Student: A tyrosine with an arginine close by marks the strands of this site, on a microsporidian centromere protein J C-terminal domain-containing protein.

The target sequence is: MERQIKQKINLLDALIRKMENKQKISLIQILRSEVAKLKELNQEYKKMINEKKVVHEEQNKGRTRYYLNDGSTYVVSADKKYRYLYDAKSRIITYEFENGQVERTFPNGLKEIRYSDGSIAVRNGNKEYDYIK

The starting nanobody, numbered sequentially along its chain, is: EVQLVESGGGLVQPGGSLRLSCAASGFTFDNSYVIGWVRRAPGKGEELVARLYLFDGDTYYADSVKGRFTISADISKNTAYLQMNSLRVEDTAVYYCARLHMGSGDKFENAIWGQGTLVTVSS

Tutor: Every structure and binding outcome here is computed, not measured.

Student: Is asparagine in place of Phe55, in the binder's CDR2, a gain or a loss? The start has no reliable pose to show what phenylalanine touches.

Tutor: Seemingly a large gain in predicted binding, and this variant becomes the parent. Asn55 hydrogen-bonds to target Tyr84 and Tyr95 and rests against Tyr84 and Ile93. A polar group may suit those tyrosine hydroxyls better than a bare ring.

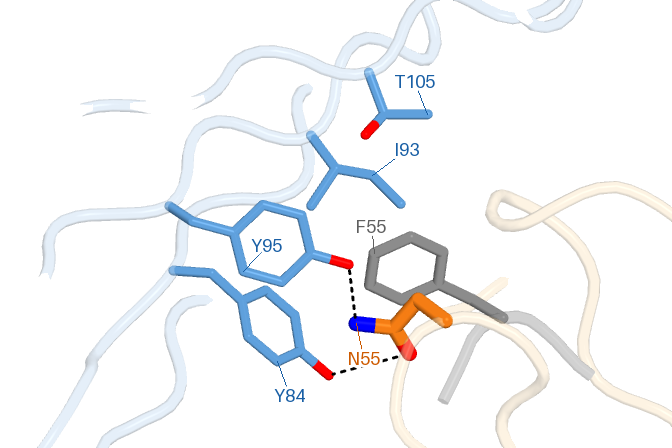
Asparagine (orange) replaces Phe55 (gray) near target Tyr84, Ile93 and Tyr95 (blue). The close-ups each come from a single predicted structure, whose polar contacts are dashed; some don't hold up in repeat predictions, and the text doesn't count them.

Student: What's the likely effect of proline in place of Asn31, which lies against target Thr105 from CDR1?

Tutor: Likely a gain in modelled binding, and it carries forward. Proline touches the same threonine, so contacts don't explain the difference. Its ring restricts the backbone and may steady the loop.

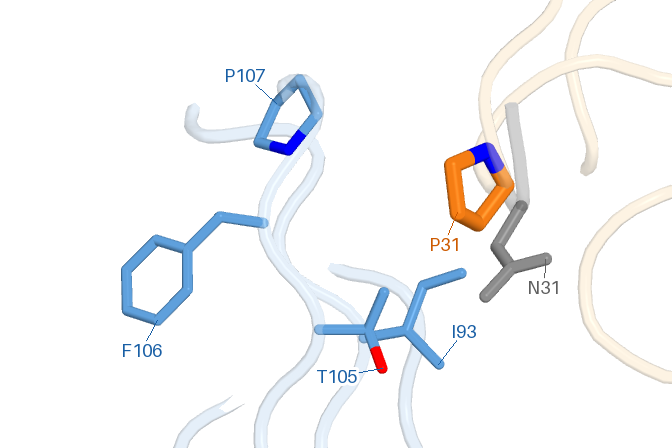
Proline replaces Asn31 near target Ile93, Thr105 and Pro107.

Student: Next door, binder Asp30 forms a salt bridge with target Arg91 and touches Pro107. What would you expect from tyrosine in its place?

Tutor: Expect weaker binding, so Asp30 stays. Tyrosine meets target Asn108 and Gly109, bonding to the former's backbone. The salt bridge goes, as do hydrogen bonds from binder Ser32 and Tyr33 to Arg91, probably outweighing new contacts at binder Asp56.

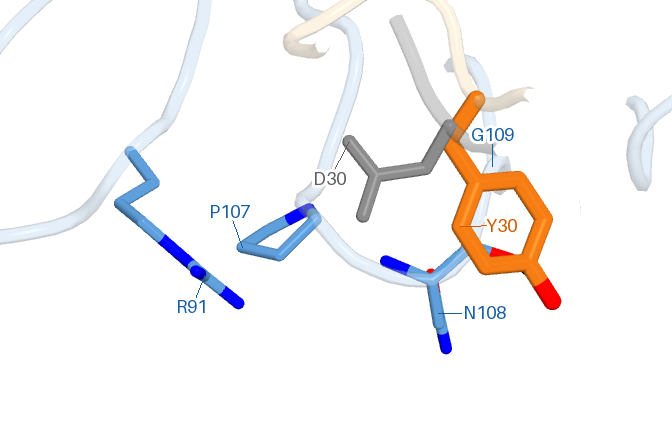
Tyrosine replaces Asp30 near target Arg91, Asn108 and Gly109.

Student: Up, down or flat: tryptophan in place of Met102, a CDR3 residue nestled against target Tyr84, Tyr86 and Ile93?

Tutor: Far down, by prediction. Tryptophan keeps those partners and adds Thr73, but contacts shift elsewhere, and binder Asp30 loses its salt bridge. The rigid ring may displace the binder where flexible methionine adapts.

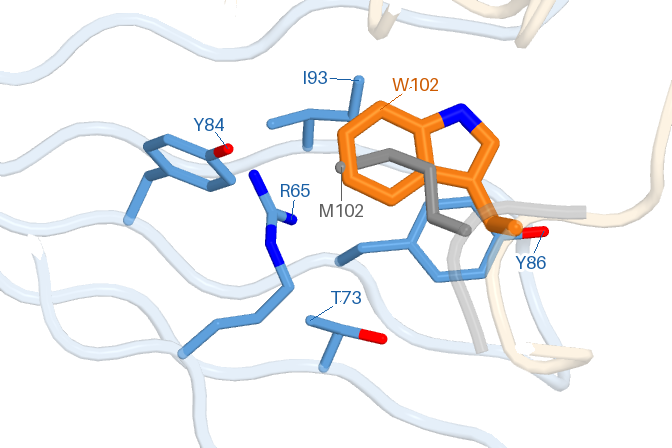
Tryptophan replaces Met102 near target Thr73, Tyr84, Tyr86 and Ile93.

Student: In CDR2, Asp58 pairs with target Arg63 and Arg65, while Thr59 hydrogen-bonds to target Asn60 and Lys61. In which direction do glutamine in place of Asp58 and tryptophan in place of Thr59 push binding?

Tutor: Steeply downward in the model. Glutamine hydrogen-bonds to Arg63 but, being neutral, forms neither salt bridge. Tryptophan keeps the backbone bond to Asn60 and merely leans on Lys61. Lost charge pairing is a plausible cause, though the two changes can't be separated.

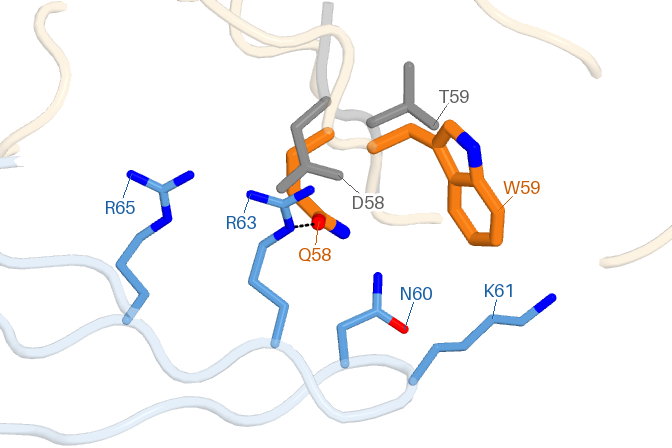
Glutamine and tryptophan replace Asp58 and Thr59 near target Asn60, Lys61, Arg63 and Arg65.

Student: Binder Ser32 touches target Tyr86 and bonds to Arg91, and binder Asp56 pairs with target Arg63. Is asparagine in place of each a gain or a loss?

Tutor: Seemingly a large loss in predicted binding. No dependable pose emerges, so there are no contacts to read. Crowding at position 32 or the missing charge at 56 could be responsible.

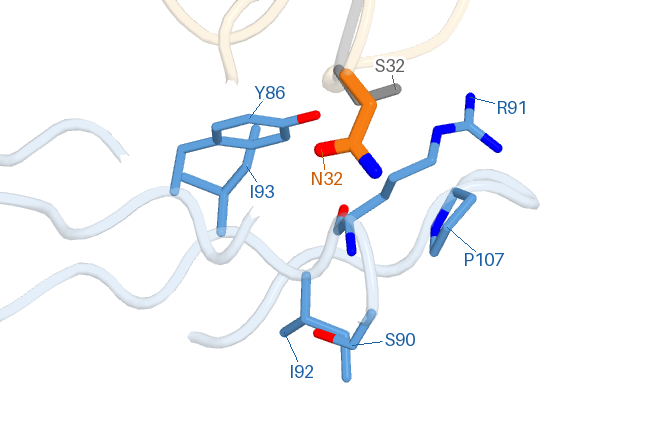
Asparagine replaces Ser32, overlaid on the parent's pose near target Tyr86 and Arg91.

Student: What's the likely effect of glutamine in place of Tyr53? That CDR2 ring lies against target Arg65 and hydrogen-bonds to Tyr67.

Tutor: Likely a large loss in computed binding. Glutamine still touches Arg65, but the bond to Tyr67 disappears. Tyrosine probably does two jobs, offering the arginine a flat face while holding its hydroxyl out to Tyr67.

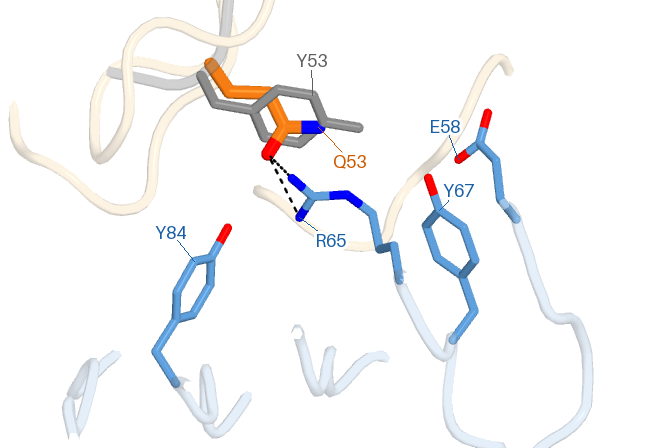
Glutamine replaces Tyr53 near target Arg65 and Tyr67.

Student: What would you expect from valine in place of Leu100 with tyrosine in place of Asp106, both in CDR3? The leucine has no lasting target contact, and the aspartate sits near target Glu58.

Tutor: Expect stronger binding, and both changes enter the parent. Tyr106 settles against target His56 and Tyr67, while binder Asp56 gains target Arg65 and Tyr84 as partners. Trading repulsion between two acids for aromatic packing is a reasonable explanation, though valine's share is unknown.

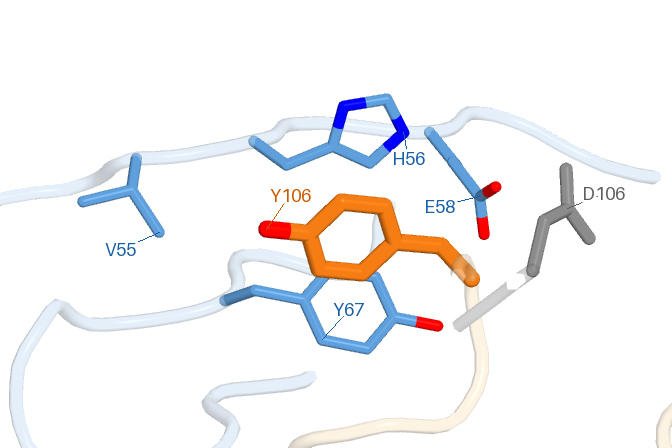
Tyrosine replaces Asp106 near target His56, Glu58 and Tyr67.

Student: Up, down or flat: threonine in place of that Tyr106, with its contacts to target His56 and Tyr67?

Tutor: Down, as predicted, so tyrosine stays. Threonine touches only Tyr67. Since both residues are neutral, the ring seems to contribute something beyond removing a negative charge.

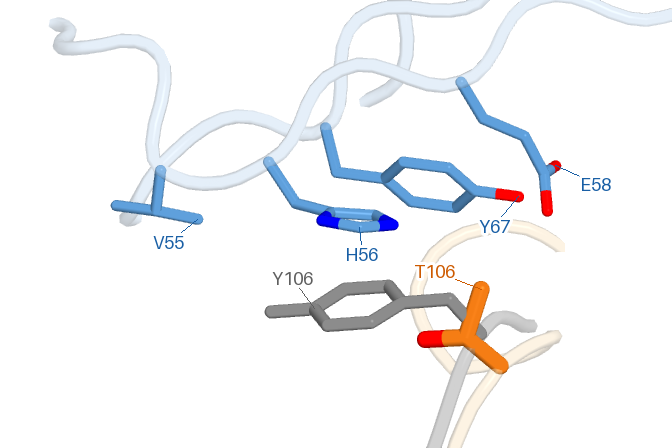
Threonine replaces Tyr106 near target His56 and Tyr67.

Student: Gly103 in CDR3 just grazes target Tyr67, Gly71, Thr73 and Tyr86. In which direction does alanine in its place push binding?

Tutor: Downward in the prediction. Alanine presses against Gly71. The loop may pass so close to the target that even a methyl group costs something, or it may need glycine's backbone freedom.

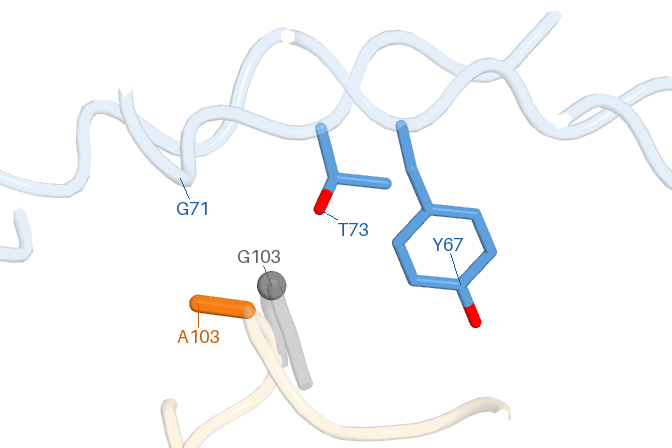
Alanine replaces Gly103 near target Tyr67, Gly71 and Thr73.

Student: Binder Asp56 now bridges target Arg63 and Arg65 and bonds to Tyr84. Is glutamate in its place a gain or a loss?

Tutor: Seemingly neither; the predicted result is a wash, and the parent stands. Glutamate keeps the Arg63 bridge but trades the other partners for target Tyr82 and Tyr95. The longer acid apparently recovers about what it gives up.

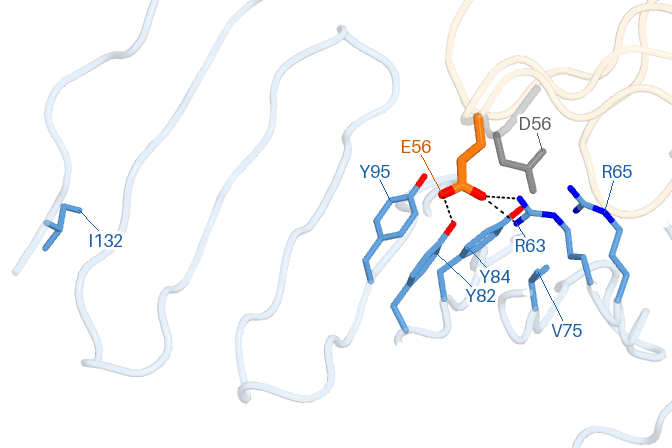
Glutamate replaces Asp56 near target Arg63, Arg65, Tyr82 and Tyr95.

Student: What's the likely effect of tyrosine in place of Asp56, partner to those arginines, plus methionine in place of Tyr106, beside target His56 and Tyr67?

Tutor: Likely a large loss in modelled binding, with no trustworthy pose. Removing both an acid and a ring may weaken two anchors at once, but neither change can be blamed alone.

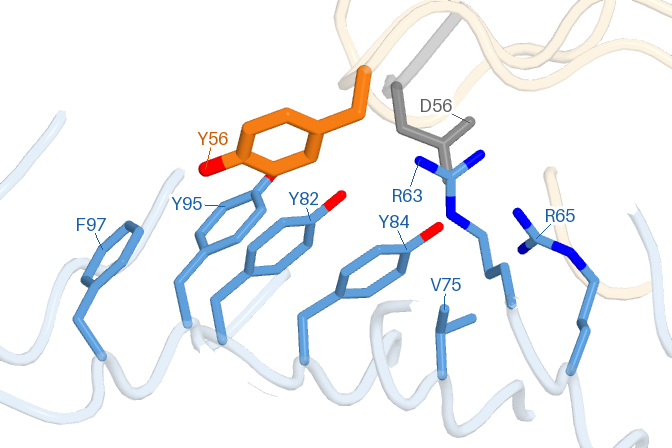
Tyrosine replaces Asp56 near target Arg63, Arg65 and Tyr84.

Student: What would you expect from isoleucine in place of Thr28, a CDR1 residue without a consistent target partner?

Tutor: Expect roughly unchanged binding, so the parent stays. Isoleucine finds no partner either. Binder Arg51 loses its hydrogen bond to target Tyr67, at no evident cost.

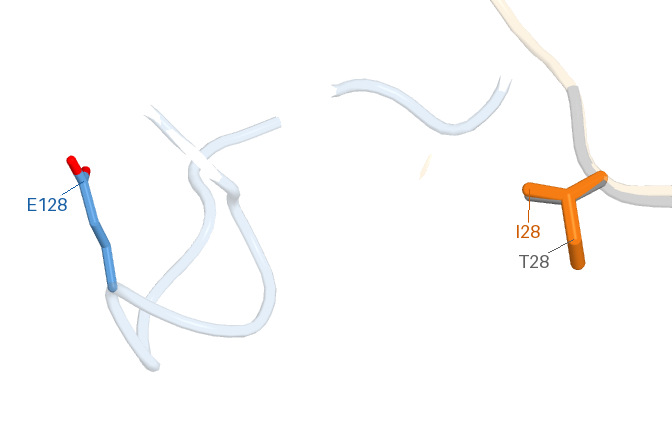
Isoleucine replaces Thr28, shown with target Glu128.

Student: Up, down or flat: lysine in place of the same unengaged Thr28?

Tutor: Flat, by prediction. Lysine also makes no steady contact. Polar, greasy and charged side chains fare alike, suggesting that this position lies outside the interface.

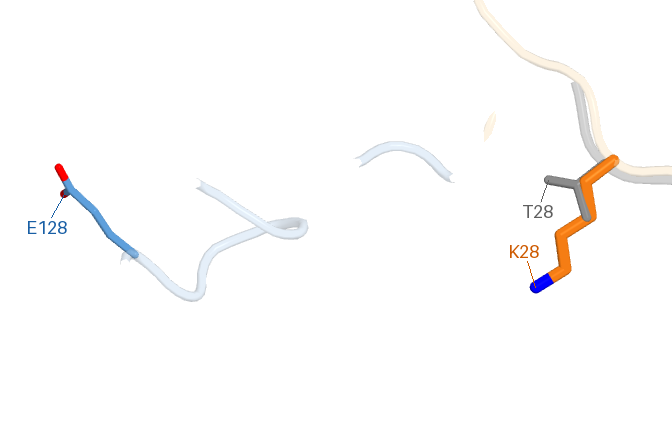
Lysine replaces Thr28, shown with target Glu128.

Student: Binder Pro31 now only brushes target Ile93 and Thr105. In which direction does tryptophan in its place push binding?

Tutor: Downward in the model. Tryptophan rests on Thr105, as asparagine does, yet each falls short of proline. That fits the idea that loop shape matters more here than contact.

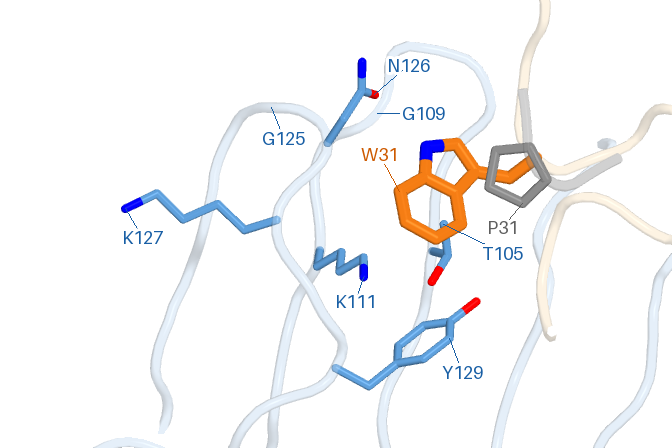
Tryptophan replaces Pro31, shown with target Thr105, Gly109 and Lys111.

Student: Is histidine in place of Arg51, with leucine in place of Gly103, a gain or a loss? The CDR2 arginine pairs with target Glu58 and bonds to Tyr67, and the glycine skims the surface around target Gly71.

Tutor: Seemingly a large loss in computed binding, leaving no reliable pose. Histidine is shorter and mostly neutral, and leucine adds bulk where even alanine is unfavorable. Either could explain it.

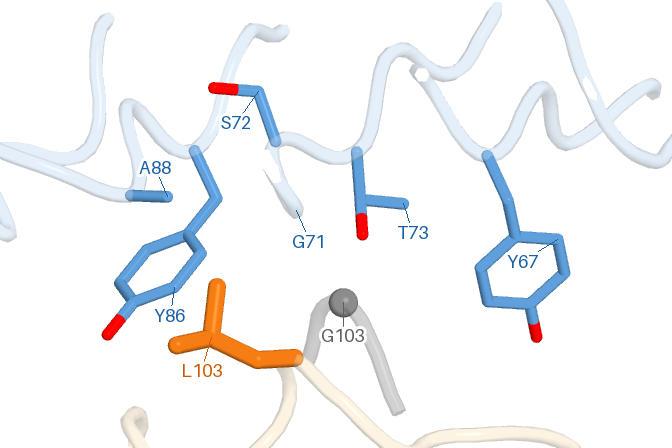
Leucine replaces Gly103 near target Tyr67, Gly71, Thr73 and Tyr86.

Student: What's the likely effect of lysine in place of Phe29, which makes no regular target contact from CDR1?

Tutor: Likely no real change in predicted binding, so Phe29 remains. Lysine only glances off target Pro107 and Gly109, probably too lightly to matter.

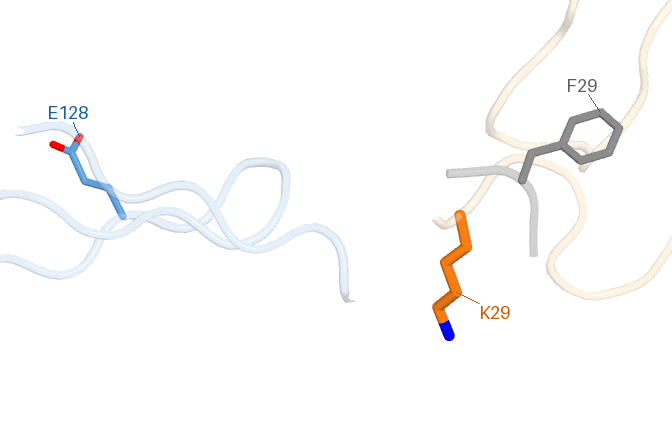
Lysine replaces Phe29, shown with target Glu128.

Student: Binder Asn55 now touches target Ile93 and Tyr95, hydrogen-bonding to the latter. What would you expect from tyrosine in its place?

Tutor: Expect about the same binding, and asparagine is kept. Tyrosine spreads across target Tyr84, Ile93, Tyr95 and Thr105, perhaps offsetting the lost bond. A ring therefore fits, at least in this parent, and size alone is unlikely to explain phenylalanine's showing. The hydroxyl may matter, but the contacts don't reveal how.

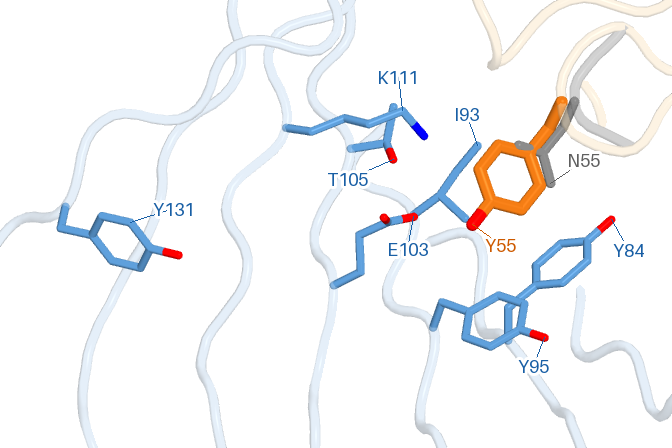
Tyrosine replaces Asn55 near target Tyr84, Ile93, Tyr95 and Thr105.

Student: Which variant comes out best overall?

Tutor: The one carrying Pro31, Asn55, Val100 and Tyr106, predicted to bind far better than the start and modelled with a confident interface.

Its sequence is: EVQLVESGGGLVQPGGSLRLSCAASGFTFDPSYVIGWVRRAPGKGEELVARLYLNDGDTYYADSVKGRFTISADISKNTAYLQMNSLRVEDTAVYYCARVHMGSGYKFENAIWGQGTLVTVSS

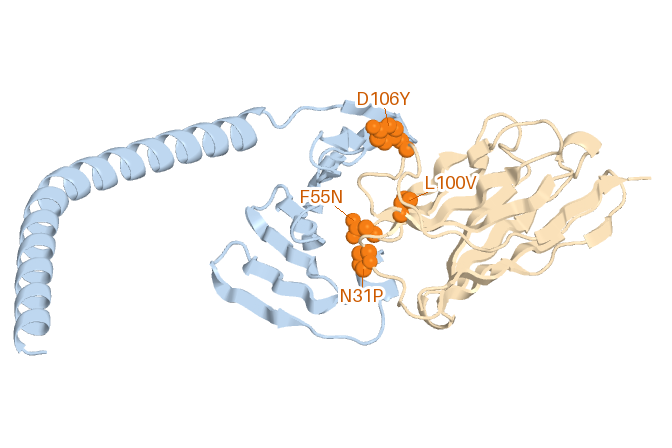
The whole complex shows the target in pale blue and the binder in pale orange, with side chains that differ from the start as orange spheres.

Student: What does this target want from a binder?

Tutor: The predictions favor a CDR2 that complements its charges: acids at 56 and 58 facing target Arg63 and Arg65, and Arg51 facing target Glu58. Among the target's tyrosines, they favor binder Tyr53 and either asparagine or tyrosine at 55. In CDR3 they prefer flexible methionine at 102, glycine at 103 and tyrosine at 106, with binder His101 bonding to target Arg91. CDR1 fares best with Asp30, Pro31 and Ser32, while positions 28 and 29 tolerate the changes tried.

They disfavor added bulk at 31, 102 or 103, giving up the rings at 53 or 106 and, judging from paired changes, removing the CDR2 acids or placing an acid beside target Glu58.